Researcher: The surface our nanobody covers belongs to an EVE domain-containing protein from Bacteroidales bacterium. What is it like?

Modeller: It is mostly helical, with leucine, isoleucine and tyrosine side chains to pack on and acids and an arginine among them. A small greasy area from neighbouring strands lies at one edge. The poses and the outcomes I quote are all computed, not measured, so any of these binding effects may turn out to be wrong.

Researcher: Here are the sequences, numbered straight along each chain.
Target: MDHLIFLEETWKEIEEILLGNKTMIIQGFDETNEPHWEIAKGDVLYFAYNGGKNDIRARAVAGSVFHSRKLSKEESYELIIRNQDKLMLPDDLFYRWAGKKHLLLIGLSKIEPFETEAGHAIDPRQISA
Starting nanobody: QVQLVESGGGLVQAGGSLRLSCAASGRTSSIFAMGWFRQAPGKERESVAAILRKSGSTHYADSVKGRFTISRDNSKNTVYLQMNSLKPEDTAVYYCAALLETEDPNPVGNWYWGQGTQVTVSS

Co-folded model of the target and the binder:
Amino acid sequence: MDHLIFLEETWKEIEEILLGNKTMIIQGFDETNEPHWEIAKGDVLYFAYNGGKNDIRARAVAGSVFHSRKLSKEESYELIIRNQDKLMLPDDLFYRWAGKKHLLLIGLSKIEPFETEAGHAIDPRQISA
Amino acid sequence: QVQLVESGGGLVQAGGSLRLSCAASGRTSSIFAMGWFRQAPGKERESVAAILRKSGSTHYADSVKGRFTISRDNSKNTVYLQMNSLKPEDTAVYYCAALLETEDPNPVGNWYWGQGTQVTVSS
């Protein structure tokens, strides 16, 4: 299944993915009824920044999927620290997710830039998540 | 299997400085990360700062960023928290904490904790 993932342009997350520095993405939530990703291993991920017109900049495959059970705040902080070498979170994002009771960690593989015709047309086959 | 001993807490006037120390002993070669948490009366324990042993990278909570600095002395298995421009809201028990390396991909609350040191900032 294909997913459209919106990341934060302020911290240049997609650029860090393309450079190979960031190889994992994260989502956190406190209540199980909150919207969250439903990504399975092998799913295709397309990355865009919020506010774009489906301006896809990168593509990857979900190489690993970890869906935590309910965490204490300290366990939540521990899980992020142990994965920070792959997550590459700046402090603002680090503390946005650290302490969330549920964490979803997606390891990325087969990272590729997403190039379009005439240097930037969006792939019309893209599927929104 | 790791023992953590904090020192350096005390009473200080607002705007002042303190330096906390945390000495690790025991299976210190297995330490993955160290950090500081704090707990004010009636509040939940919160993260303050962390340092990863391998990379040396540091992370700070917004409430202390720019005022506190975490550092380490690798030769002594000691981490420090330099606290500058202290405010009354920094008043708390400060806990040193450590994570050991593990092969478990799913953590289950593996922090080792010191006994804590009181920091009191008077106005």

Modeller: In the starting pose, the third binding loop, CDR3, does much of the work. L99 packs on the target's E78, I81 and R82, and W111 lies against E74, E78 and I81. CDR2 adds L52 and H59, and the framework adds charged contacts such as E44 with the target's K73.

Researcher: Say we put N106E and P107A into CDR3 together. Gain, loss, or no real change in binding?

Modeller: No real change is predicted, so the parent sequence stays as it was. N106 packs on the target's F66, and E106 still does. P107 makes only slight contact with E78, L79 and R82, and A107 keeps the touch on E78 and R82. Nearby, T102 now packs on R82 and the backbone of P105 hydrogen-bonds to N83, but L52 loses I81. With two swaps at once, opposing effects could be hidden.

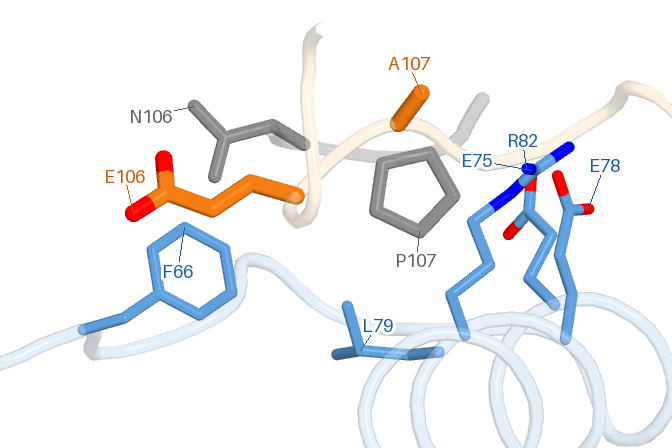
N106E and P107A in CDR3, near the target's F66, E75, E78, L79 and R82. Throughout, dashed lines are the polar contacts of just the one model drawn; only those that persist from model to model count as bonds in the text.

Researcher: Next, G109H with N110H, further along CDR3. Does this pair make the binder bind the target better?

Modeller: No, it is predicted to bind far worse, and the parent sequence stays. G109 sits lightly against the target's E75 and E78, while N110 hydrogen-bonds to E78 through both backbone and side chain. With two histidines, the model can't settle on a placement for either residue. Probably the added bulk is hard to fit here, though the pair doesn't show which histidine matters more.

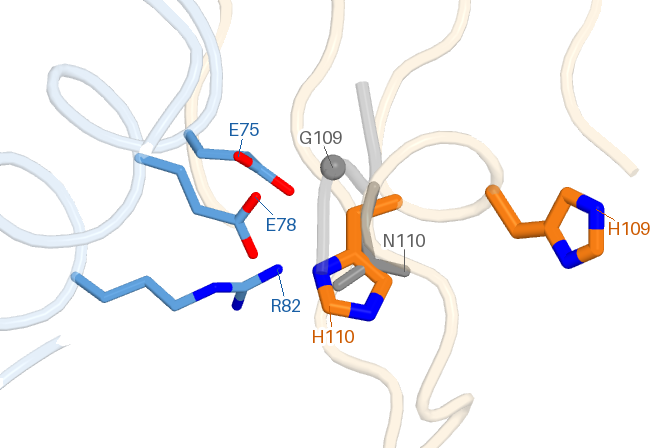
G109H and N110H, near the target's E75, E78 and R82.

Researcher: Does binding survive P107A on its own?

Modeller: Yes, and it is predicted to improve, so P107A joins the parent sequence. The alanine itself touches only E78 and R82, lightly. The gains are around it: T102 packs on R82, the backbone of P105 bonds to N83, and V108 reaches L71. Proline restricts the backbone, so removing it may let the loop settle better. Since this swap alone helps and the pair with N106E didn't, glutamate at 106 probably carries a cost.

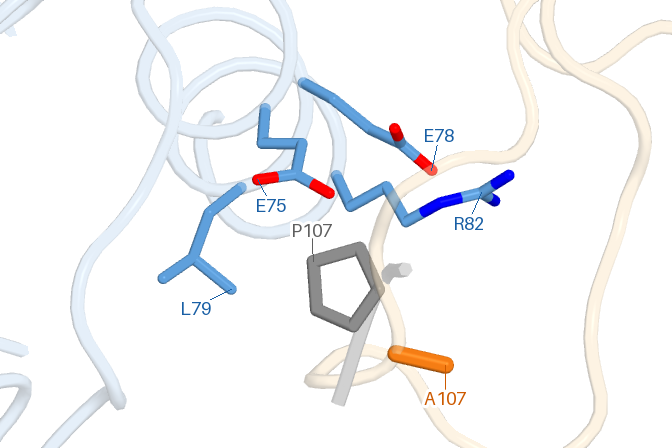
P107A, near the target's E75, E78, L79 and R82.

Researcher: Would V108L, one residue along, help or hurt the interaction with the target?

Modeller: Hurt, by the prediction, so V108 stays. The valine packs on the target's L71, E75, E78 and L79; the leucine keeps only E75 and L79. N106 picks up a hydrogen bond to N83, but that doesn't make up the difference. The larger side chain seems to suit this spot less well than compact valine.

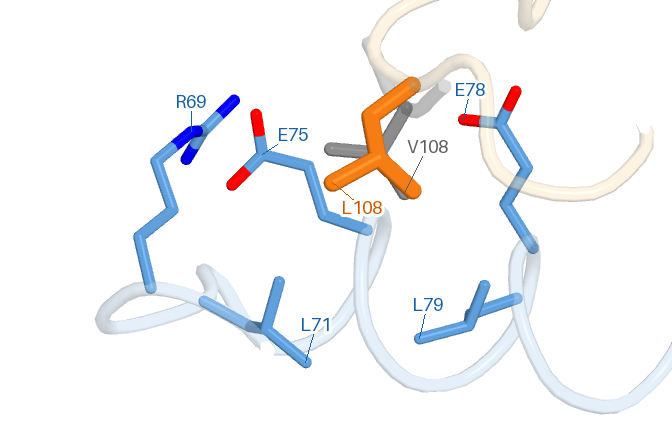
V108L, near the target's R69, L71, E75, E78 and L79.

Researcher: L99 is at the start of CDR3. Does the L99G variant bind more tightly than the parent sequence?

Modeller: No; binding is predicted to be weaker, and the leucine stays. L99 packs on E78, I81 and R82, and glycine has no side chain to replace that, so it holds no steady contact. Packing by A50, L52 and T102 goes too. The likely reason is the lost greasy contact, above all with I81.

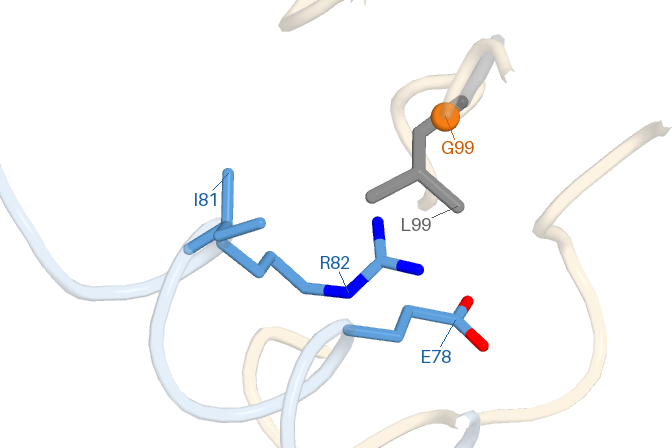
L99G, near the target's E78, I81 and R82.

Researcher: Now A50G in CDR2 with N110D in CDR3. Does the pair reduce the binder's affinity for the target?

Modeller: No, the model leaves it about as it is, and the parent sequence is unchanged. A50 packs on the target's Y77, and glycine gives that up. D110 keeps the backbone bond to E78 and gains a salt bridge with R82, but its negative charge now sits close to E78's. H59 also trades its contacts with Q84 and D91 for packing on I81. The gains and losses may roughly cancel.

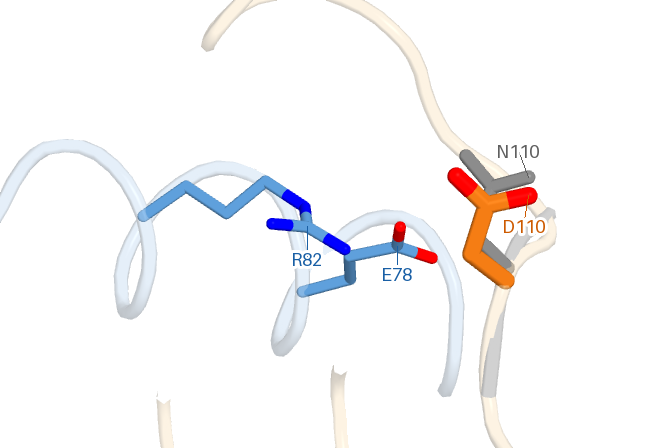
N110D, from the variant that also carries A50G, near the target's E78 and R82.

Researcher: Say we engineer L52F into CDR2 and G109Q into CDR3. Gain, loss, or no change?

Modeller: A loss is predicted, so neither swap is kept. The swapped residues themselves don't explain it: F52 still packs on I81 and Q84, and Q109 keeps the backbone bond to E78. What goes missing is nearby, including A50 on Y77, V108 on L71 and the P105 backbone bond to N83. The pair can't tell us which swap is responsible.

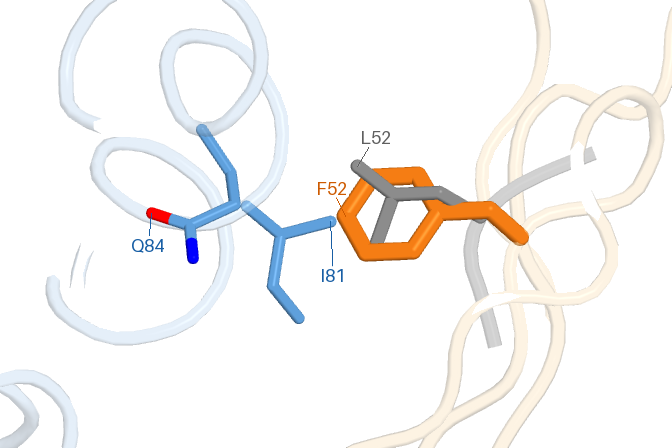
L52F, from the variant that also carries G109Q, near the target's I81 and Q84.

Researcher: A107V with N110G, both in CDR3: does the binder bind the target better with them?

Modeller: Yes, predicted binding goes up, and both swaps enter the parent sequence. V107 touches E78 and R82 as lightly as alanine did. G110 loses the side-chain hydrogen bond to E78 but keeps the backbone one, so that side chain seems dispensable. Around them, P105 now packs on R82 and N106 bonds to N83, while A50 loses Y77 and V108 loses L71. The contacts are mixed and don't clearly explain the gain, nor can it be divided between the swaps.

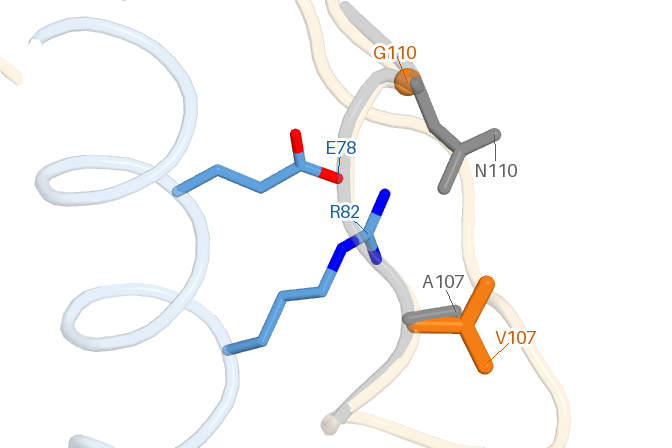
A107V and N110G, near the target's E78 and R82.

Researcher: Does binding survive T58W in CDR2 plus W111N near the end of CDR3?

Modeller: No, it is predicted to weaken greatly, so T58 and W111 remain. W111 packs on E74, E78 and I81, and its side chain hydrogen-bonds to the backbone of E74. N111 only brushes E78. T58 made slight contact with D91, and W58 makes nothing steady. Losing the large aromatic surface at 111 is the likelier cause, though the two swaps weren't separated.

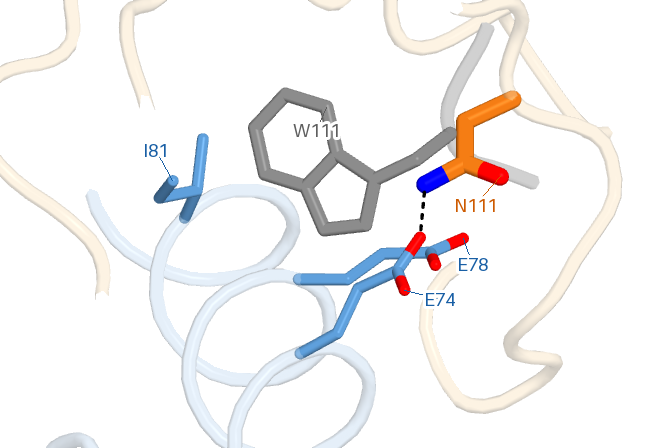
W111N, from the variant that also carries T58W, near the target's E74, E78 and I81.

Researcher: Would M34V, in CDR1, help or hurt?

Modeller: Neither, really: predicted binding is about the same, and the parent sequence keeps M34. Neither methionine nor valine has a steady contact with the target, so a swap between two greasy side chains here has little to act on directly.

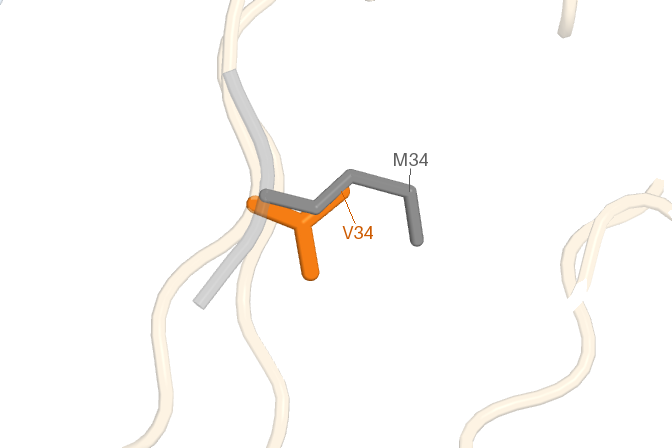
M34V in CDR1, with no target residue close enough to be drawn.

Researcher: Back in CDR3, does the variant with L100I and G109R bind more tightly than the parent sequence?

Modeller: No; binding is predicted to be far weaker, and both swaps are dropped. The backbones of L100 and G109 bond to R82 and E78 respectively. In the variant, neither residue has a placement the model trusts. Arginine could in principle attract the acids E75 and E78, but that doesn't rescue the pair. Its size may be a problem at 109, although L100I could contribute as well.

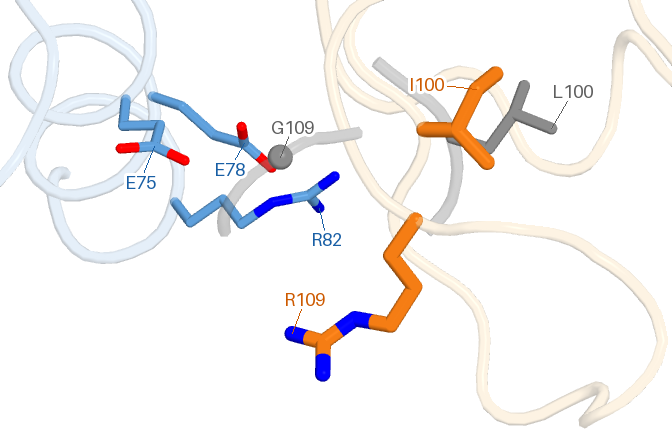
L100I and G109R laid onto the earlier design's pose, near the target's E75, E78 and R82.

Researcher: Does P105I with N106T, at the middle of CDR3, reduce the binder's affinity for the target?

Modeller: Yes, the model has it reduced, so P105 and N106 stay. I105 packs on N83 where P105 packed on R82. N106 packs on F66 and L79 and bonds to N83, whereas T106 keeps only F66. The smaller threonine's lost contacts may be part of the cost, but the swaps were made together.

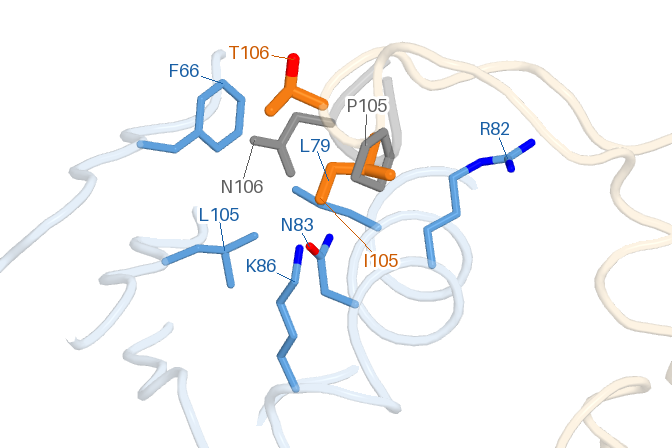
P105I and N106T, near the target's F66, L79, R82, N83, K86 and L105.

Researcher: Say we engineer L99F. Gain, loss, or no real change?

Modeller: A loss, and a large one by the prediction; L99 stays. The leucine packs on E78, I81 and R82, but the model finds no dependable position for the phenylalanine. Both are greasy, so the trouble is more likely size and shape than polarity.

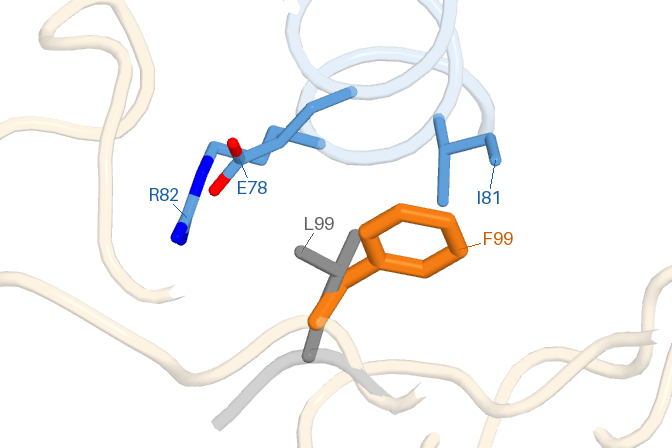
L99F, near the target's E78, I81 and R82.

Researcher: T102Q and N106F, again in CDR3: does the pair make the binder bind better?

Modeller: Yes, it is predicted to bind better, and both swaps join the parent sequence. F106 packs on M24, F66, L79, N83 and L105, a wider reach than asparagine had. Q102 still packs on R82 and adds a hydrogen bond to it. The P105 backbone bond to N83 returns, though P105 no longer packs on R82 and S47 loses its bond to Y95. An aromatic side chain suits that greasy area, which probably helps, but the pair doesn't isolate either swap.

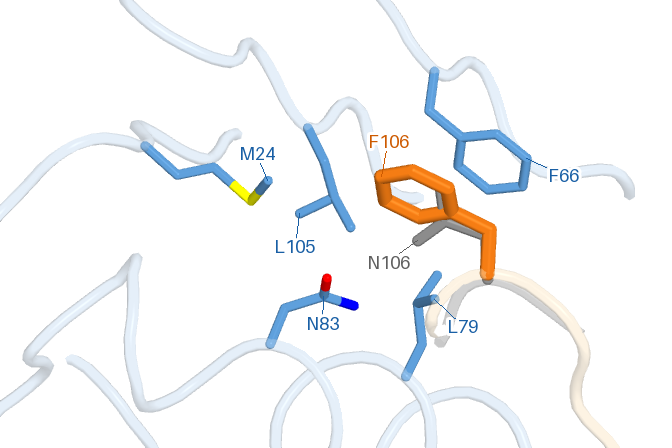
N106F, from the variant that also carries T102Q, near the target's M24, F66, L79, N83 and L105.

Researcher: Does binding survive T58V, in CDR2?

Modeller: Yes, intact: predicted binding is about the same, and T58 is kept. Threonine and valine are similar in size, and each only grazes D91, so there is little contact to win or lose.

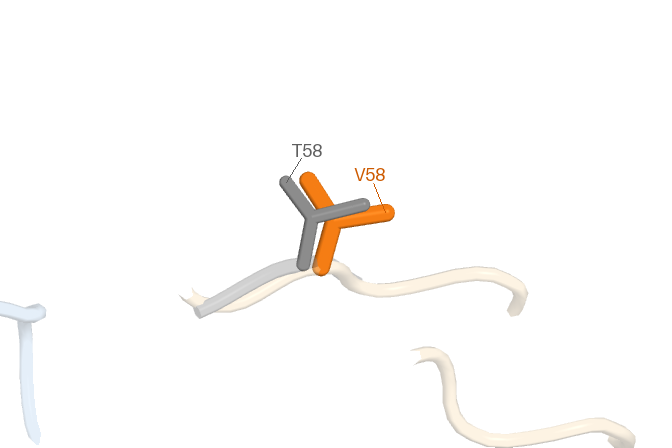
T58V in CDR2, with no target residue close enough to be drawn.

Researcher: That was the last edit. Where does the design end up?

Modeller: The overall best carries T102Q, N106F, P107V and N110G, and is predicted to bind far better than the start.
Final nanobody: QVQLVESGGGLVQAGGSLRLSCAASGRTSSIFAMGWFRQAPGKERESVAAILRKSGSTHYADSVKGRFTISRDNSKNTVYLQMNSLKPEDTAVYYCAALLEQEDPFVVGGWYWGQGTQVTVSS

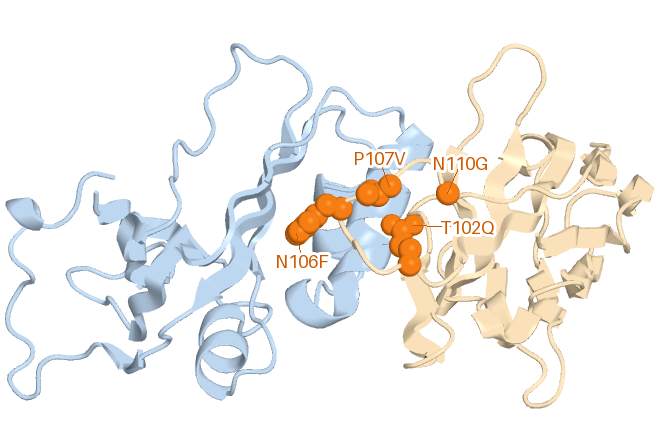
The final complex, target in pale blue and binder in pale orange, with the side chains that differ from the start as orange spheres.

Researcher: So what does this target want from a binder?

Modeller: The predictions favor a CDR3 with greasy anchors of the right size. Position 99 wants leucine: glycine loses the packing and phenylalanine fares even worse. Position 111 looks best as tryptophan, against E74, Y77, E78 and I81, though its replacement was tested only alongside T58W. At 108, valine beats leucine.

At 106, an aromatic that reaches F66, L79 and L105 looks favorable, with glutamate and threonine less promising; Q102 may help by engaging R82. Position 107 does better without proline.

Keep 109 as glycine, since every variant with a larger residue there did worse, always with a partner swap. At 110, glycine works and the backbone bond to E78 matters more than a side chain; avoid histidine there. Outside CDR3, the final pose keeps L52 on I81 and Q84, H59 on Q84, F94 and D91, and opposite charges paired: E44 with K73, R45 with E74, K65 with D92. Swaps at 34 and 58 that make little contact offer little to gain.